# Redesigning an antibody against an ACB domain-containing protein

Our target is an ACB domain-containing protein from a viral metagenome: MELNLEQQFQDYVALIKTKDPLPSDSDLLILYGLYKQSTQGDCNTPQPWSIQLAARARWDAWYKNYGMDRNVAMEKYIEKVNELMDEQNGGQ

We start from this antibody Fv, with each chain numbered sequentially: VH: QVQLQQSGDDLVKPGASVKLSCKASGYTFTPYFMDWIKQRPGQGLEWIGRIDLKSGTTYYNEIFKGKATLTVDISSSTAYIQLSSLSSEDSAVYFCAREDSKRRALEYWGQGTSVTVSS VL: DIQMTQSPASLSASVGETVTITCRTSGDIFFILAWYQQKQGKSPQLLVYNADTLLDGVPSRFSGSGSVTQYTLKISSLQPEDFGNYYCQHILYGDGTFGGGTKVEIK

Every structure and outcome we discuss is a computed prediction, and none is a laboratory measurement.

## Proline in place of light Tyr93

We begin with proline in place of light Tyr93, and the variant ranks far lower. In CDR-L3, the tyrosine rests against the target's Asp25, Leu29, Leu53 and Ala57. With proline, no reliable binding arrangement emerges, perhaps because it both removes the aromatic ring and constrains the loop. We keep the starting design as the parent sequence.

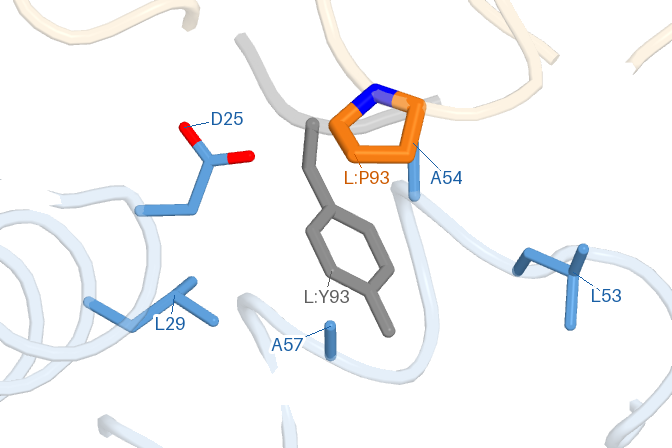
Proline in place of light Tyr93 near target Asp25, Leu29 and Leu53, with the old side chain gray, the new one orange and target residues blue. These views use one predicted model apiece and draw its polar contacts as dashes; the text goes by what most predictions agree on, which may be fewer bonds.

## Tyrosine in place of light Phe30

Tyrosine in place of light Phe30 is predicted to improve binding. This CDR-L1 ring keeps its contacts with target Leu31, Tyr32, Tyr35 and Tyr77, while the added hydroxyl hydrogen-bonds to Tyr77. The likely benefit is a polar bond gained without sacrificing the aromatic fit. We carry this swap forward.

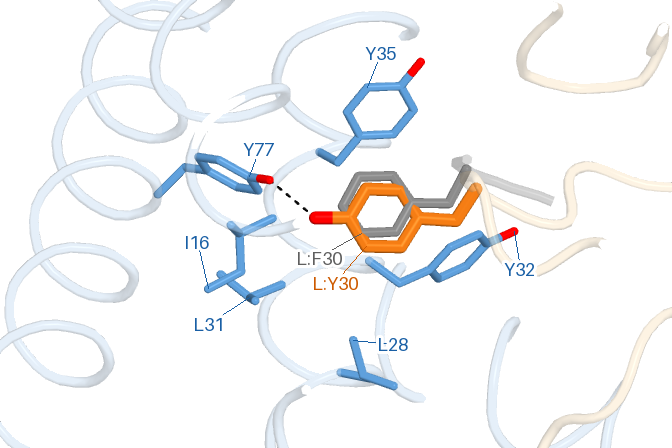
Tyrosine in place of light Phe30, among target Leu31, Tyr32, Tyr35 and Tyr77.

## Tyrosine in place of light Asp28

With tyrosine in place of light Asp28, the variant ranks far below its parent. The aspartate, also in CDR-L1, touches target Tyr32 and forms a salt bridge with target Lys36. After the swap, the complex cannot be modelled confidently. Either lost charge or added bulk could be responsible.

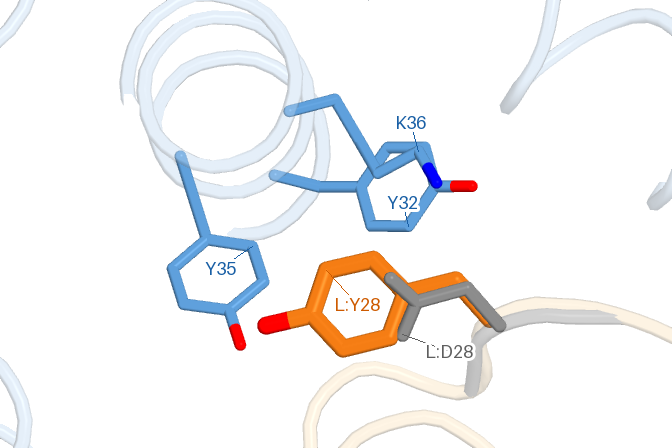
Tyrosine in place of light Asp28, overlaid on the parent's pose beside target Tyr32 and Lys36.

## Threonine in place of light Asp28

Threonine in place of light Asp28 is predicted to impair binding severely, and the antibody's placement is again uncertain. Since a small, neutral residue fares like a large one, the missing charge opposite target Lys36 is the likelier explanation. The aspartate stays.

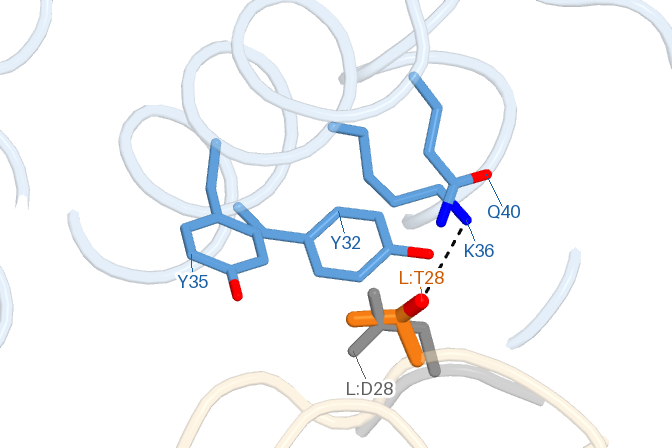
Threonine in place of light Asp28, near target Tyr32, Tyr35 and Lys36.

## Tryptophan in place of light Phe31, alanine in place of light Asp95

Now we pair tryptophan in place of light Phe31 with alanine in place of light Asp95, and the variant ranks lower. In the parent, the phenylalanine lies against target Ile16 and Lys17, while the CDR-L3 aspartate touches target Ala54 and pairs with target Arg58. Crowding or a lost salt bridge could matter, but we have no trustworthy structure to consult.

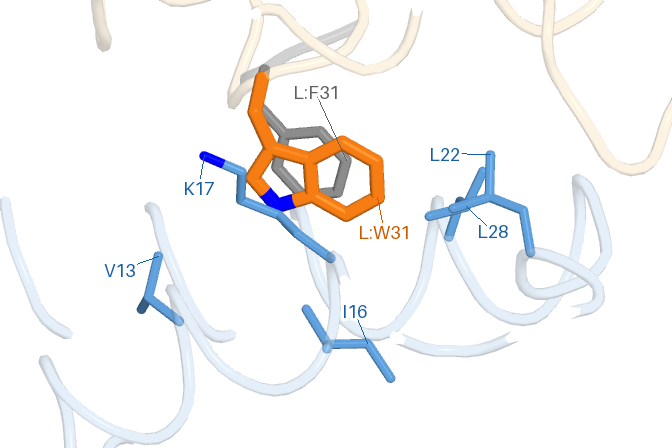
Tryptophan in place of light Phe31, near target Val13, Ile16 and Lys17.

## Phenylalanine in place of heavy Arg104, serine in place of light Asp95

A much lower ranking follows from phenylalanine in place of heavy Arg104 plus serine in place of light Asp95. The CDR-H3 arginine normally bonds to the backbone of target Pro23 and forms a salt bridge with target Asp25. These swaps remove the charges behind two salt bridges, which may be why no convincing complex appears.

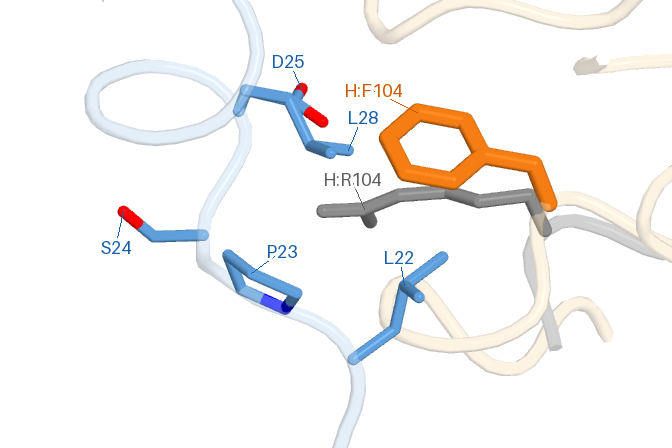
Phenylalanine in place of heavy Arg104, superimposed on the parent's pose near target Pro23 and Asp25.

## Tyrosine in place of heavy Arg104 and light Ile91

Putting tyrosine in place of both heavy Arg104 and light Ile91 is predicted to impair binding greatly. Tyrosine can donate a hydrogen bond, but it offers target Asp25 no positive charge. The isoleucine has no consistent target contact, and the variant's geometry is unresolved, so contacts tell us little about that second swap.

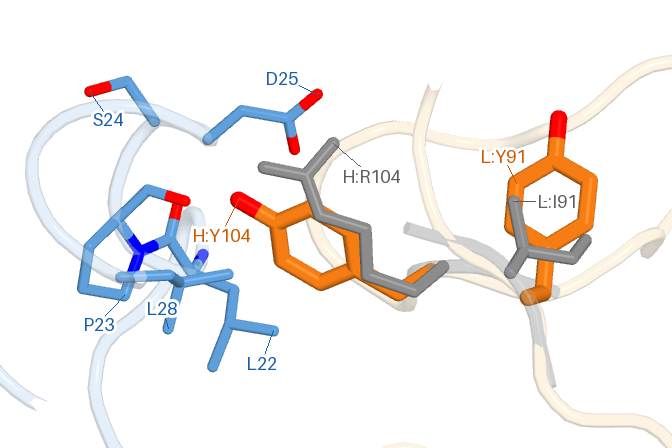
Tyrosine in place of heavy Arg104 and light Ile91, laid over the parent's pose near target Pro23, Asp25 and Leu28.

## Valine in place of heavy Arg104, leucine in place of light Asp28

With valine in place of heavy Arg104 and leucine in place of light Asp28, the design ranks far lower. Target Asp25 and Lys36 each lose a charged partner, and no dependable arrangement is found. Hydrocarbon side chains seem poor substitutes here, though we cannot divide the loss between them.

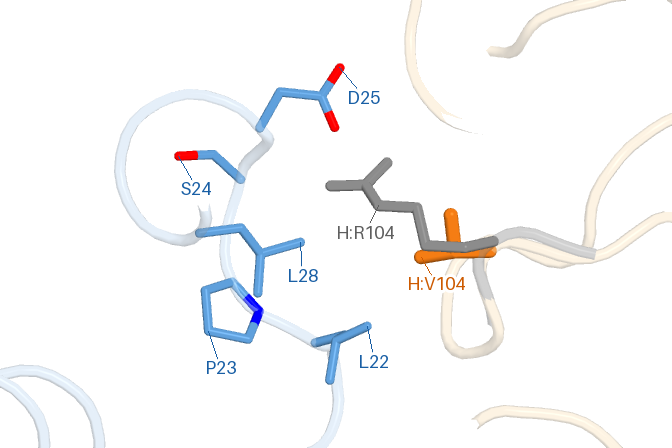
Valine in place of heavy Arg104, overlaid on the parent's pose beside target Pro23 and Asp25.

## Valine in place of heavy Lys102, lysine in place of light Asn50

Valine in place of heavy Lys102, together with lysine in place of light Asn50, is predicted to impair binding. The valine still touches target Pro21 but gives up the salt bridge to target Asp20. In CDR-L2, where asparagine only brushes the target, lysine bonds to the backbone of target Lys17 and meets target Leu22. Elsewhere, light Asp1 leaves target Gln52 and light Tyr30 leaves target Tyr32. The losses apparently outweigh the gains, and the parent stands.

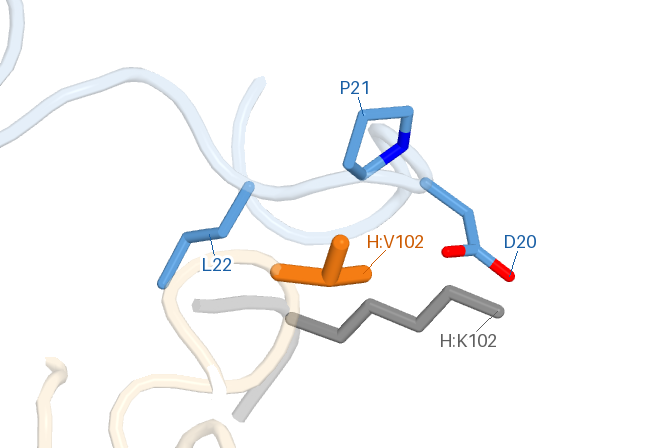
Valine in place of heavy Lys102, beside target Asp20, Pro21 and Leu22.

## Phenylalanine in place of light Leu92, leucine in place of light Tyr93

With phenylalanine in place of light Leu92 and leucine in place of light Tyr93, the variant ranks higher. Light position 92 keeps target Asp25 and Leu28 and now reaches Leu29. Its neighbour loses a backbone hydrogen bond to target Asp25 but rests against Asp25, Leu53 and Ala54. Together they plausibly fit this leucine-rich helical surface better, and both join the parent sequence.

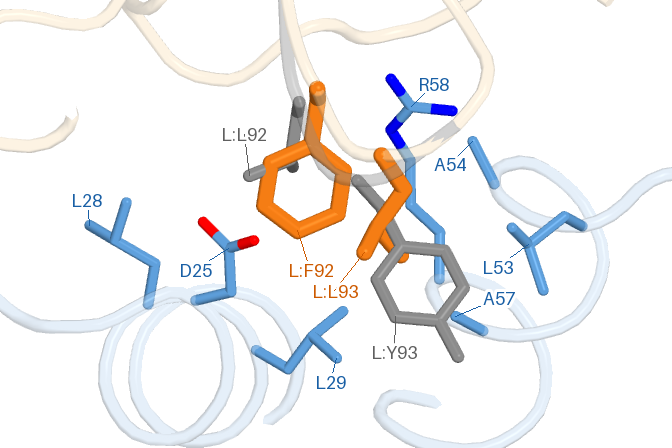
Phenylalanine in place of light Leu92 and leucine in place of light Tyr93, near target Asp25, Leu28, Leu29 and Leu53.

## Serine in place of heavy Lys102

Serine in place of heavy Lys102 leaves the ranking essentially unchanged. In the current parent, the lysine only grazes target Asp20, Pro21 and Leu22, so there may be little to lose. Serine touches Pro21 and makes a backbone-to-backbone hydrogen bond with Leu22, while light Asn50 bonds to the backbone of target Lys17. These additions bring no clear advantage, so we keep lysine.

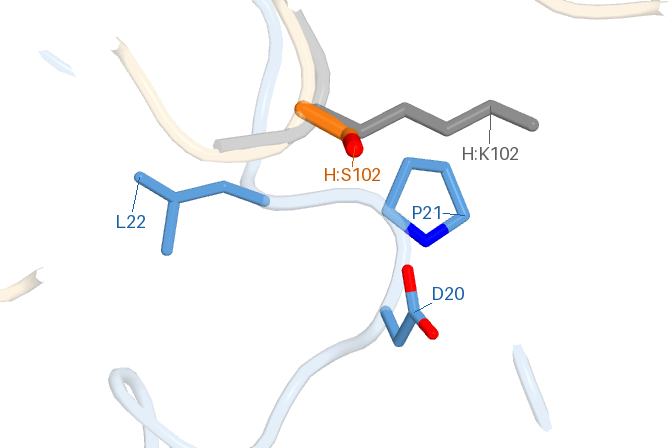
Serine in place of heavy Lys102, beside target Asp20, Pro21 and Leu22.

## Methionine in place of heavy Lys102, glutamate in place of light Phe92

Predicted binding suffers badly with methionine in place of heavy Lys102 and glutamate in place of light Phe92. No confident placement remains. Because the lysine has just proved replaceable, suspicion falls on glutamate, which would bring negative charge beside target Asp25, Leu28 and Leu29. Neither swap is tested alone, however.

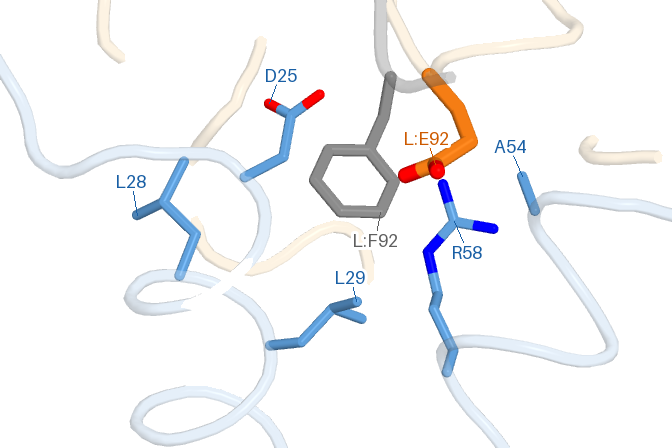
Glutamate in place of light Phe92, superimposed on the parent's pose near target Asp25, Leu28 and Leu29.

## Leucine in place of light Phe92, glutamine in place of light Asp95

Leucine in place of light Phe92, combined with glutamine in place of light Asp95, ranks far lower. The leucine retains only target Asp25, and glutamine touches target Ala54 without the salt bridge to Arg58. Nearby, light Ile32 gains target Leu28, light Leu93 shifts from target Ala54 to Leu29, and heavy Tyr59 loses target Leu53. Both altered packing and lost charge may contribute.

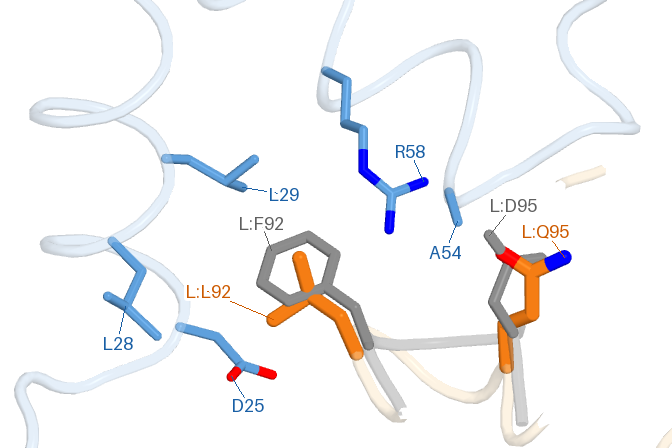
Leucine in place of light Phe92 and glutamine in place of light Asp95, near target Asp25, Ala54 and Arg58.

## Asparagine in place of heavy Ser101, arginine in place of heavy Lys102

Asparagine in place of heavy Ser101 and arginine in place of heavy Lys102 are predicted to improve binding greatly. The old residues merely skim a target loop. Asparagine now hydrogen-bonds to that loop's Asp20, rests on Pro21 and bonds backbone to backbone with Leu22, while arginine lies along Leu22 and Ser24. Heavy Arg103 also gains target Leu22, and heavy Arg104 and light Tyr30 gain target Leu28. The pair seems to seat CDR-H3 more snugly, and we carry both forward.

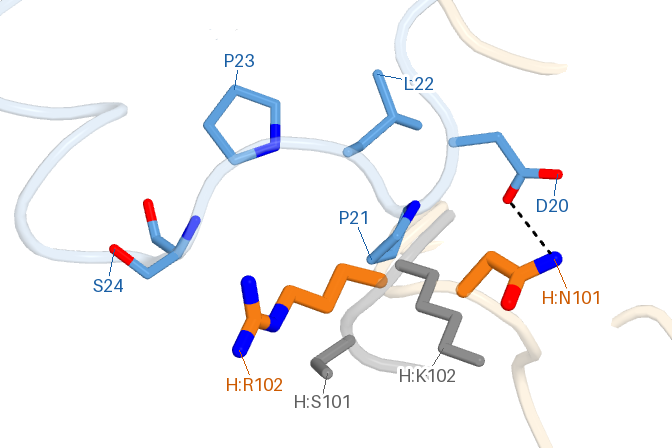
Asparagine in place of heavy Ser101 and arginine in place of heavy Lys102, along target Asp20 through Ser24.

## Glutamate in place of light Tyr30, asparagine in place of light Asp95

The ranking drops steeply with glutamate in place of light Tyr30 and asparagine in place of light Asp95. Glutamate pairs with target Arg58 but keeps only target Tyr32 from the ring's contacts, and asparagine makes no steady contact. Light Asp28 gains bonds to target Tyr32 and Arg58, yet the heavy chain loses contacts with target Leu22 and Leu53. New polar bonds apparently cannot repay the lost packing, so we keep the parent.

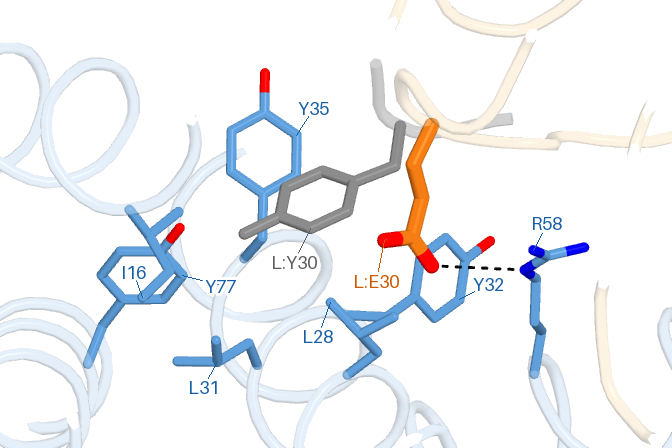
Glutamate in place of light Tyr30, with target Tyr32, Tyr35, Arg58 and Tyr77.

## What this target wants from a binder

The best design ranks far above the start, and carries light Tyr30, Phe92 and Leu93 with heavy Asn101 and Arg102: VH: QVQLQQSGDDLVKPGASVKLSCKASGYTFTPYFMDWIKQRPGQGLEWIGRIDLKSGTTYYNEIFKGKATLTVDISSSTAYIQLSSLSSEDSAVYFCAREDNRRRALEYWGQGTSVTVSS VL: DIQMTQSPASLSASVGETVTITCRTSGDIYFILAWYQQKQGKSPQLLVYNADTLLDGVPSRFSGSGSVTQYTLKISSLQPEDFGNYYCQHIFLGDGTFGGGTKVEIK

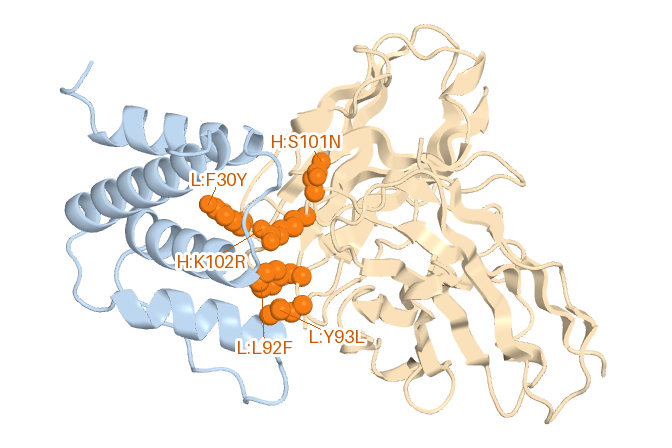
The final complex, with the target pale blue, the binder pale orange and side chains changed from the start as orange spheres.

The predictions favor aromatic and hydrophobic side chains against the target's helices. Light Tyr30 sits among leucines and tyrosines and bonds to target Tyr77, the only gain we can assign to a single swap. Light Phe92 and Leu93, favored as a pair, cover target Leu28, Leu29 and Leu53. Along the target loop from Asp20 to Ser24, the preference is for heavy Asn101 with Arg102, combining hydrogen bonds with close packing.

They also favor keeping complementary charges: light Asp28 for target Lys36, light Asp95 for target Arg58, and heavy Arg104 for target Asp25. The evidence is cleanest for light Asp28, since the other two change only in paired swaps.

Finally, the predictions argue against neutralizing those charges, against proline at light position 93 and, more tentatively, against acidic residues in place of the rings at light positions 30 and 92.